Side chains at the interface between a nanobody and a Gemmiger transcriptional regulator

We start with a nanobody that is modelled with its three CDR loops and part of its framework resting against a largely helical patch of its target, a transcriptional regulator from Gemmiger. The target sequence may be just one domain of that protein.

The starting nanobody: DVQLVESGGGLVQPGGSLRLSCAASESTLSPYIIAWYRQGPGEQRELVAVILTDGSGFYADSVKGRFTISRDNAKNMVYLLMSNLRPEDTAVYYCNRGRWGPWGQGTQVTVSS

The target: MEAQIFNQRYHSYAEIQNVPDRMRWCRYHMGLMQKEVAALVGISEGVYMGLEKARNEYYEKDVVDKLAALFHIPVQDLLDEYNAFMYNDPAKKIREYRMSLGLGTERFARKIGTSDTCVRSWENNTKLISRKSWERCFKGKIK

Folding the sequences together gives this model.
Amino acid sequence: MEAQIFNQRYHSYAEIQNVPDRMRWCRYHMGLMQKEVAALVGISEGVYMGLEKARNEYYEKDVVDKLAALFHIPVQDLLDEYNAFMYNDPAKKIREYRMSLGLGTERFARKIGTSDTCVRSWENNTKLISRKSWERCFKGKIK
Amino acid sequence: DVQLVESGGGLVQPGGSLRLSCAASESTLSPYIIAWYRQGPGEQRELVAVILTDGSGFYADSVKGRFTISRDNAKNMVYLLMSNLRPEDTAVYYCNRGRWGPWGQGTQVTVSS
Repeated sequence: MEAQIFNQRYHSYAEIQNVPDRMRWCRYHMGLMQKEVAALVGISEGVYMGLEKARNEYYEKDVVDKLAALFHIPVQDLLDEYNAFMYNDPAKKIREYRMSLGLGTERFARKIGTSDTCVRSWENNTKLISRKSWERCFKGKIK
Repeated sequence: DVQLVESGGGLVQPGGSLRLSCAASESTLSPYIIAWYRQGPGEQRELVAVILTDGSGFYADSVKGRFTISRDNAKNMVYLLMSNLRPEDTAVYYCNRGRWGPWGQGTQVTVSS
């Protein structure tokens, strides 16, 4: 039932514009259950189910890399805008953007509407920036 | 659907090796991913390995490093080379296009001293 409805929605992989549907398409065409994909890439079924339903806010790089290899697709196809930002050294991206404006962390924090503590913690990797904070402070400003 | 036939099973001592074969009678295998599954006594069928169309193989943790899946498109065959076999590898082994299509008879592998 669900697979039949899903298969009617898309004629080709290239047509698919969102990560959960790309994952479902790949898994369905391989004939694999969610628990089997999870086992092949070394994660729990619950974690994998969360990725297919977009319930997980952040994807670990290792997990994304293994799924891309299994599905034989580019890593970029498994990354939404926020997770693409997080995949390639978000701390460096934030620091470089701040430095391009010529600002110290305190002035930069005021400019983007957050605290100096948040900026420092993002730039030194003691805390990962949340999707909500990234949407507010950086979406559309950093590639 | 593609009907696949498994062969190459047998009785082997622990530490031994076997090579299983997966053949299609009236279809070419090259456009398909092929998976090996196994079912031990009183157990559900479990995935063992998958081979992609480009020849890349993926494995369940229980067999990683001991089993090798391969394909020979010229001979229209997929193989599962099983090394360093253990008693817990005892099962009927099946190949299929993931879970698509009908299951074959399988081939029995028994690892016993």

Every structure and outcome here is a computational prediction, untested by experiment. Residues are numbered sequentially along each chain, not by an antibody scheme.

In CDR1, the nanobody's I33 lies against target M30. Framework residue L47 meets target L32, E36 and L40, and F58 in CDR2 covers target A69 and L70. From CDR3, R99 makes a backbone-to-backbone hydrogen bond with target G31, leans on M33 and forms a salt bridge with E36, while its neighbor W100 rests on target G31. Each step modifies the best design so far, which we call the parent.

We begin in CDR2 with L52Q+Y59D. L52 only grazes target M30, A69, L70 and H72, and Y59 brushes target L40. The pair is computed to be favorable and becomes the parent. Q52 hydrogen bonds to the backbone of target L70 and lies against H72, while D59 remains peripheral. Elsewhere, nanobody V50 meets target L40, and nanobody D61 settles against target A39 with a backbone hydrogen bond. Trading a loosely placed leucine for an amide with a polar partner plausibly helps, though the two substitutions are not separated here.

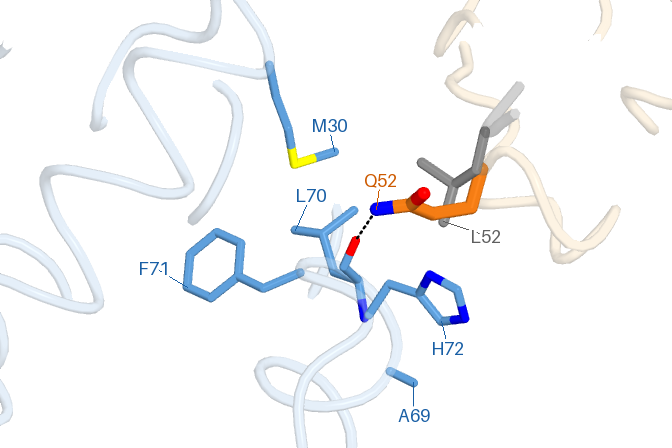
L52Q beside target M30, A69, L70 and H72, with the old side chain in gray, the new one in orange and target residues in blue. In every panel, a dashed line is a polar contact in that particular model; the text follows the consensus of the predictions, so the two can differ.

Next comes I33N+F58W, which puts a polar group where I33 meets target M30 and a larger ring where F58 covers target A69 and L70. The variant ranks far lower, and no reliable binding pose emerges. Lost hydrophobic contact at 33 or crowding at 58 could each be responsible.

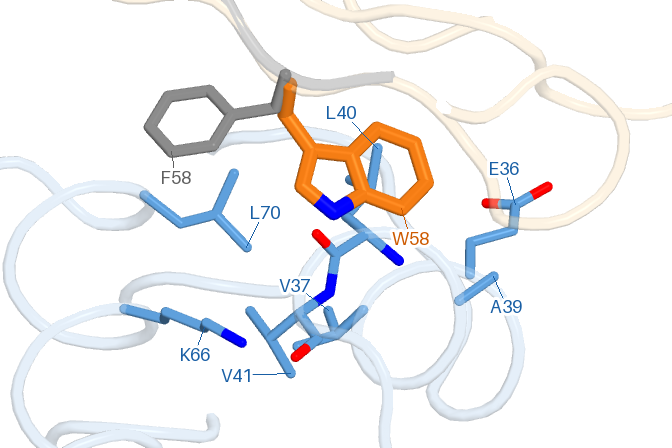
F58W, laid onto the parent's pose, with target residues including E36, L40, K66 and L70.

V50I+R99K makes two conservative substitutions. V50 touches target L40, and R99 engages target G31, M33 and E36. Computed binding goes down sharply, leaving the nanobody's placement uncertain. Lysine keeps the charge but lacks arginine's broad hydrogen-bonding group, and isoleucine adds bulk to a possibly tight spot. We cannot tell which matters more.

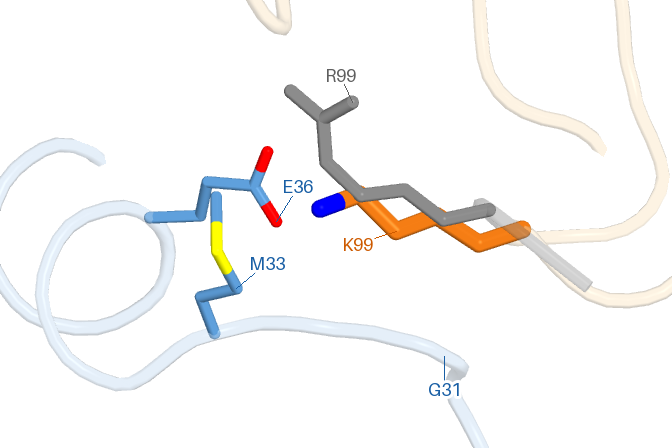
R99K with target G31, M33 and E36.

In Q52Y+D54Y, two polar CDR2 residues become aromatic. Q52 bonds to the backbone of target L70, D54 bonds to target H72, and both lie against that histidine. This is predicted to be severely damaging. There is no dependable pose to inspect, but two large rings would probably struggle to reproduce those hydrogen bonds in the same space.

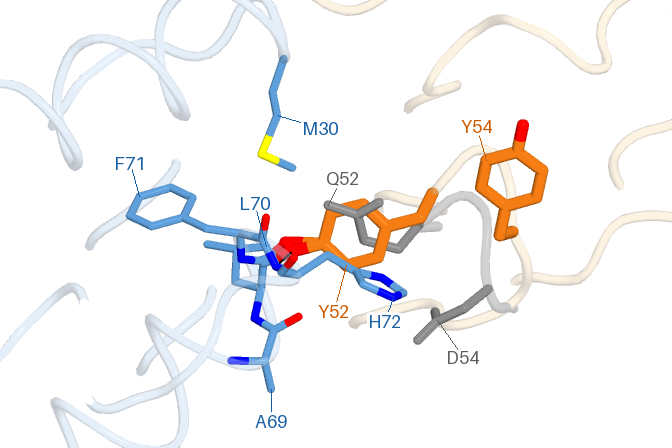
Q52Y+D54Y with target M30 and the stretch from A69 to H72.

Now consider V50R+F58P, replacing the valine on target L40 and the phenylalanine on target A69 and L70. The result is computed to be strongly unfavorable, with no well-defined complex. Arginine would bring a charge onto a greasy surface, and proline both removes the ring and constrains the backbone, so either might suffice.

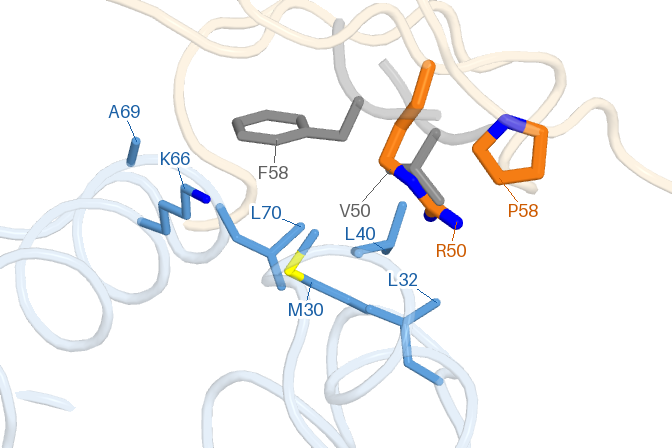
V50R+F58P among target M30, L32, L40, K66, A69 and L70.

G98L adds a side chain in CDR3, where glycine has only glancing contact with target M30 and G31. The ranking hardly moves, and we keep the parent. L98 does reach target M30, but nanobody R99 loses its contact with target M33 and exchanges its backbone-to-backbone bond with G31 for another hydrogen bond to that backbone. Nanobody D54 also loses its packing against target H72. The gain and the losses may simply cancel.

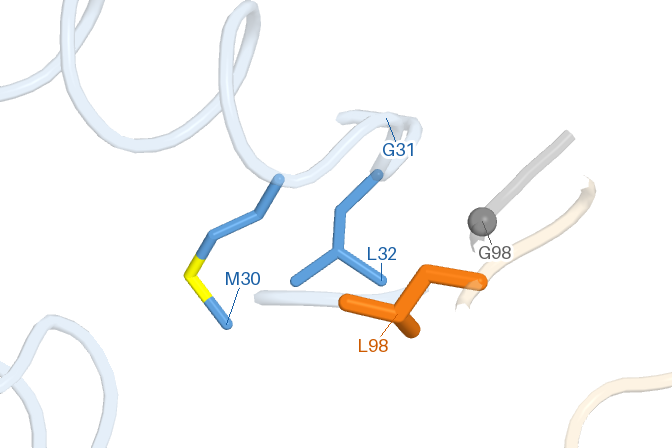
G98L next to target M30, G31 and L32.

One position along, R99N replaces the arginine that bonds to target G31, leans on M33 and pairs with the charge of E36. It is predicted to be tolerated, about level with the parent, which keeps its arginine. N99 retains the backbone bond to target G31, adds another hydrogen bond to that backbone and also bonds to E36, while nanobody D61 loses its packing against target A39. So the salt bridge appears dispensable when a neutral side chain can supply suitable hydrogen bonds.

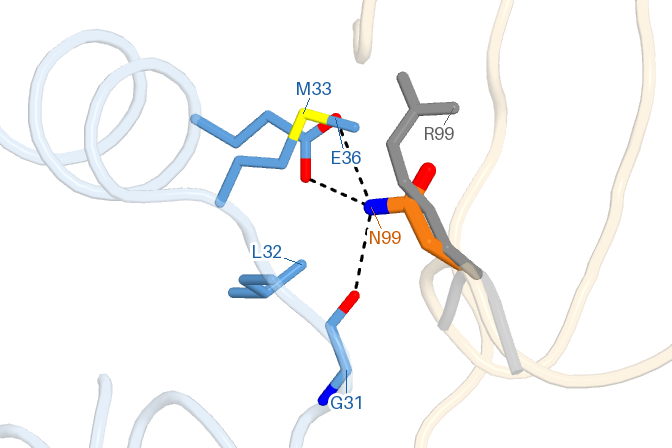
R99N with target G31, L32, M33 and E36.

S30G+S56N changes a serine in CDR1 and another in CDR2, neither in sustained contact with the target. Computed binding goes up, and both substitutions are carried forward. G30 still has no steady partner, and N56 merely skims target A69, so the contacts do not explain the gain. An effect on loop shape is one possibility.

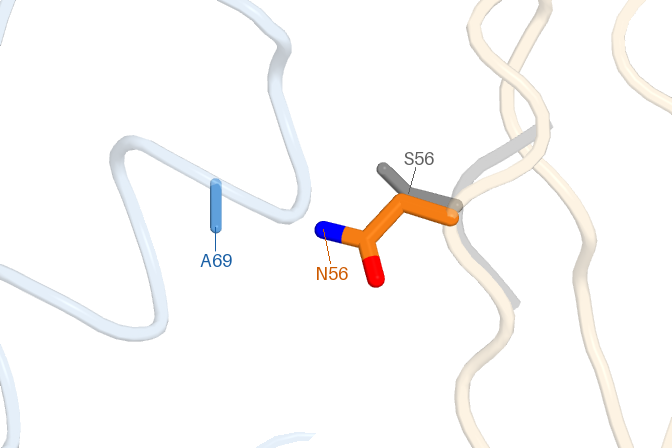
S56N near target A69.

With F58I, the ring over target A69 and L70 becomes a smaller, branched hydrophobic side chain. This design ranks far below its parent. I58 touches target L40 and L70 but no longer packs against A69, and nanobody L47 loses target L32. Since this is a lone substitution, we can infer that hydrophobicity is not enough at 58. The reach and flat shape of phenylalanine probably count too.

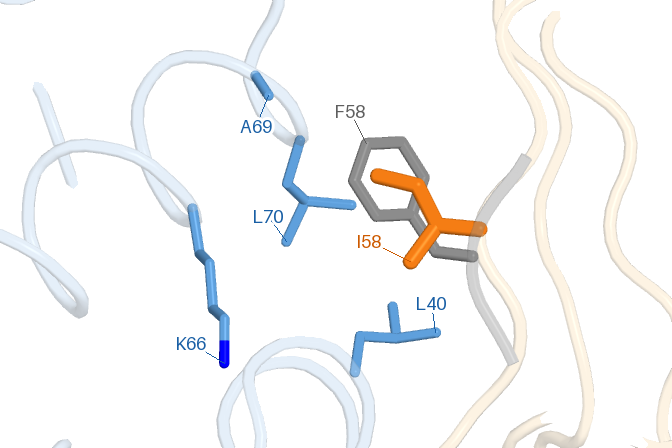
F58I with target L40, K66, A69 and L70.

Q52M+W100L alters two loops. Q52 bonds to the backbone of target L70 and touches H72, while W100 in this parent lies against target Y28 and G31. The combination is computed to be unfavorable. M52 contacts target M30 and L70 without the hydrogen bond, and L100 keeps only target G31. In the framework, Y37 gains a hydrogen bond and packing with target E36, and L47 loses target L32. The missing glutamine bond is a reasonable suspect, but the leucine may contribute.

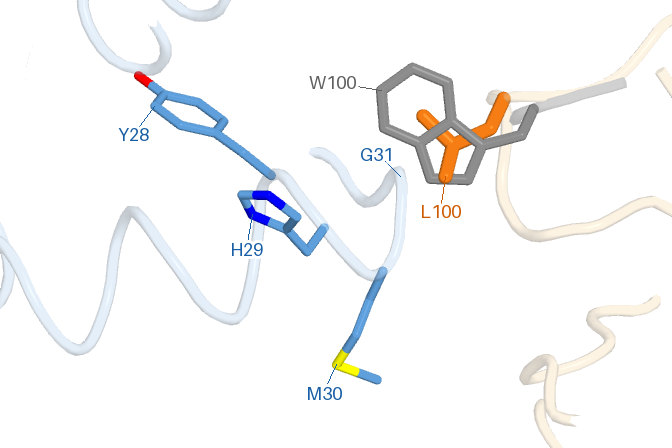
W100L alongside target Y28, H29, M30 and G31.

F58Y+D59H adds a hydroxyl to the ring on target A69 and L70, and replaces an aspartate that just brushes target A39 and L40. We see a large fall in computed binding and no trustworthy pose. The hydroxyl may be hard to accommodate, or histidine may disturb this stretch of CDR2, and this step cannot distinguish the two.

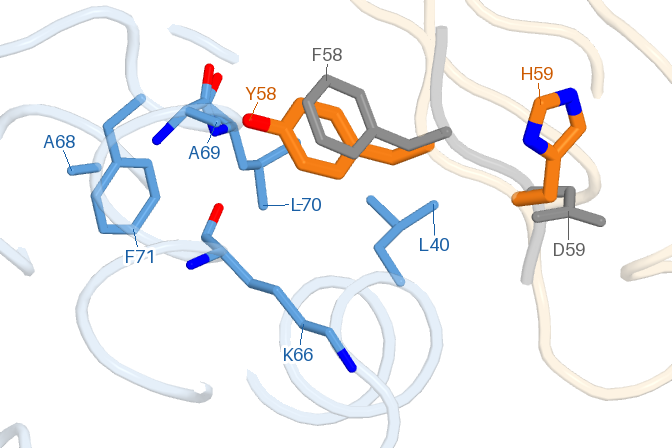
F58Y+D59H, overlaid on the parent's pose, with target L40, K66 and A68 through F71.

W100M exchanges the tryptophan on target Y28 and G31 for a slimmer, flexible side chain. It is predicted to be advantageous and gives us a new parent. M100 lies against target H29 and G31, and nanobody R99 now packs against target E36 in addition to forming the salt bridge. An unbranched chain may follow this end of the target helix more easily than a rigid ring, letting the neighboring arginine settle.

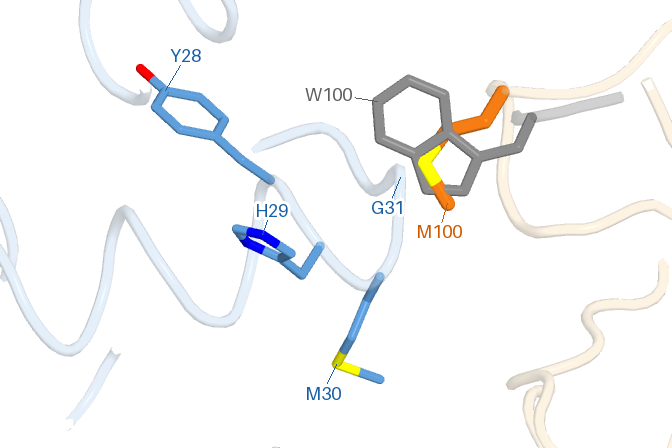
W100M alongside target Y28, H29, M30 and G31.

R99Y then puts an aromatic ring in place of the arginine that engages target G31, M33 and E36. The design ranks much lower and cannot be placed with confidence. Because asparagine is tolerated here, lost charge alone is an unlikely explanation. More probably, the ring fits poorly or cannot present its hydroxyl where a bond is needed.

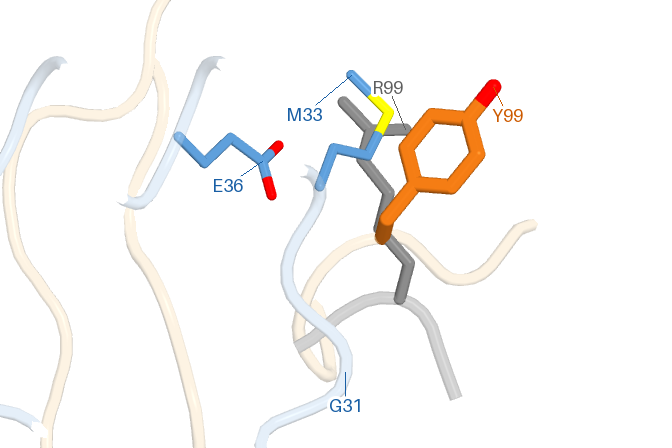
R99Y with target G31, M33 and E36.

R99W tries tryptophan in place of the same arginine, facing target G31, M33 and E36. The prediction is again strongly unfavorable, with the pose unresolved. Together, the two steps suggest that this site does not readily accept bulky, rigid side chains.

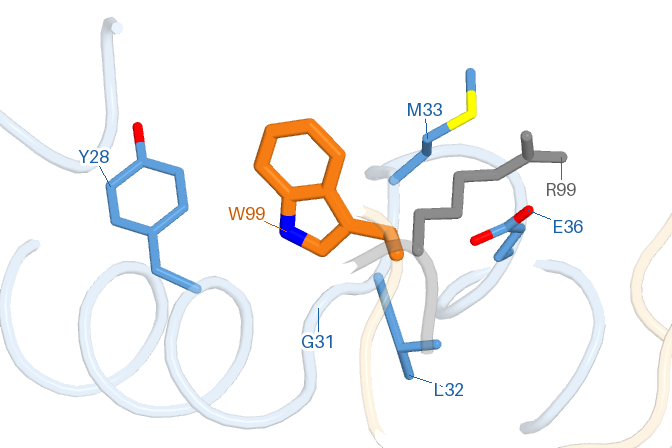
R99W, superimposed on the parent's pose, with target Y28, G31, L32, M33 and E36.

Back in CDR2, Q52S shortens the residue that bonds to the backbone of target L70 and rests on H72. Computed binding goes down. S52 has only faint contact with target L70, and both the hydrogen bond and the H72 packing are gone. Serine is polar but apparently too short, which argues that glutamine's length matters along with its chemistry.

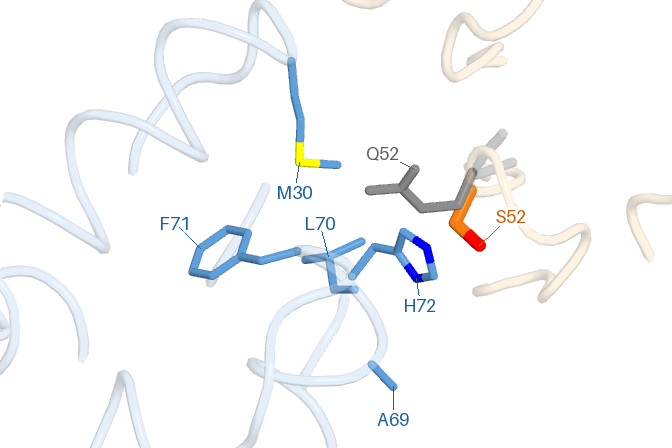
Q52S with target M30, A69, L70, F71 and H72.

V50Y enlarges a valine that, in this parent, sits against target L32 and L40. The substitution is predicted to be highly damaging, and no convincing complex forms. The likely reason is steric, since a space that suits valine between those leucines may have no room for tyrosine.

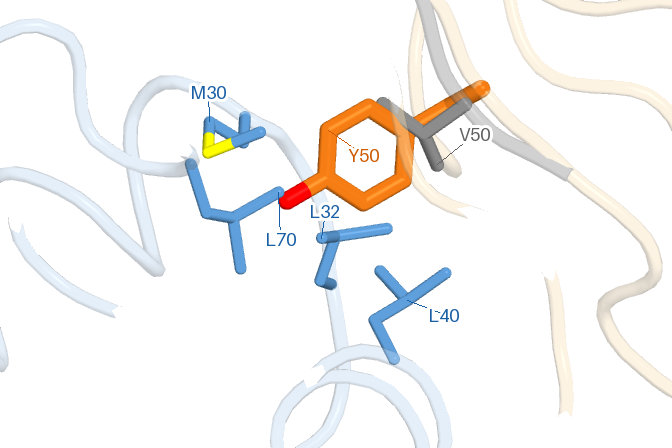
V50Y, laid onto the parent's pose, among target M30, L32, L40 and L70.

D54E+F58Y lengthens the aspartate bonded to target H72 and puts tyrosine over target A69 and L70. This variant ranks lower. Y58 preserves the ring's contacts and adds a hydrogen bond to the backbone of target A69, and nanobody A60 gains contact with target A39, but E54 scarcely reaches target H72. Tyrosine can therefore be accommodated in this modelled complex. The cost may come from the lost histidine bond, although neither substitution is tested alone.

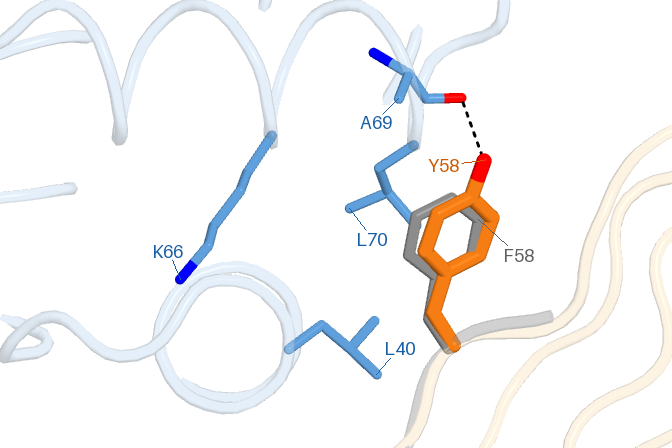
F58Y with target L40, K66, A69 and L70.

N56S+D59Y restores two starting residues. N56 lightly touches target A69, and D59 does the same with target A39 and L40. Computed binding is essentially unchanged, so the parent stays. S56 has no steady contact and Y59 remains marginal, while nanobody F58 gains target L40 and nanobody D61 loses its backbone bond to target A39. This hints that the earlier paired gains owe more to L52Q and S30G, without isolating either.

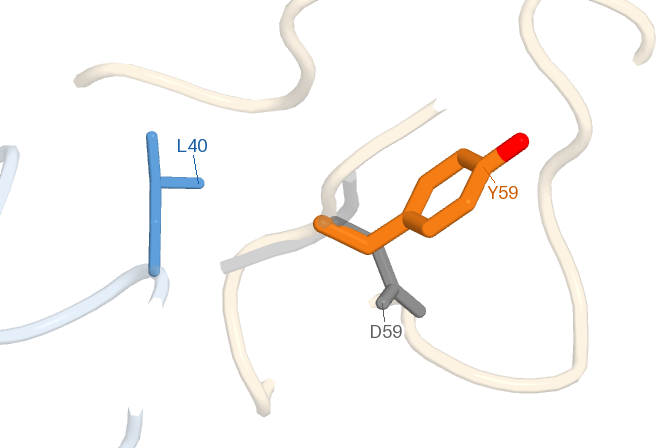
D59Y near target L40.

The best design overall thus carries S30G+L52Q+S56N+Y59D+W100M. It ranks far higher than the starting nanobody, and its interface is predicted with confidence.

Its sequence: DVQLVESGGGLVQPGGSLRLSCAASESTLGPYIIAWYRQGPGEQRELVAVIQTDGNGFDADSVKGRFTISRDNAKNMVYLLMSNLRPEDTAVYYCNRGRMGPWGQGTQVTVSS

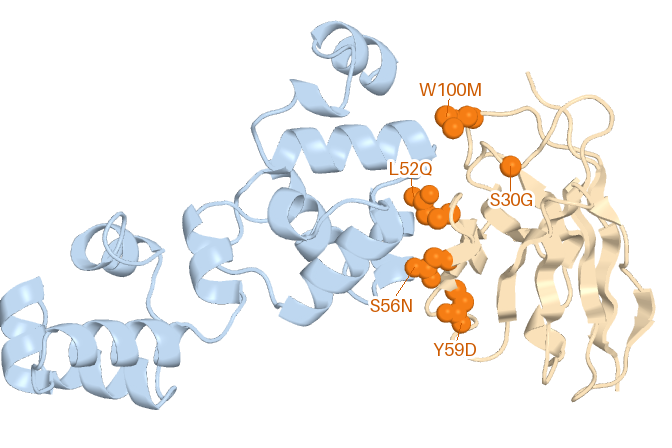
The whole final complex, with the target in pale blue, the nanobody in pale orange and side chains that differ from the start as orange spheres.

So what does this target want from a binder? The predictions favor a closely fitted hydrophobic center, with nanobody I33 on target M30, L47 on target E36 and L40, a small V50 against target L32 and L40, and the flat ring of F58 over target A69 and L70. Around that center they favor polar groups of suitable length: glutamine at 52 to reach the backbone of target L70 and, less certainly, aspartate at 54 for target H72. The framework adds Y37 against target E36 and a backbone bond from D61 to target A39.

In CDR3, the predictions favor arginine or asparagine at 99, to engage target G31 and E36, and a flexible methionine at 100 against target H29 and G31. Nanobody positions 56 and 59 look less demanding, at least between their starting and final residues. The choices to avoid on the evidence of single substitutions are aromatic rings at 50 or 99, isoleucine at 58 and a short serine at 52. Even conservative pairs can lower computed binding, so the shape and reach of a side chain deserve as much attention here as its chemical class.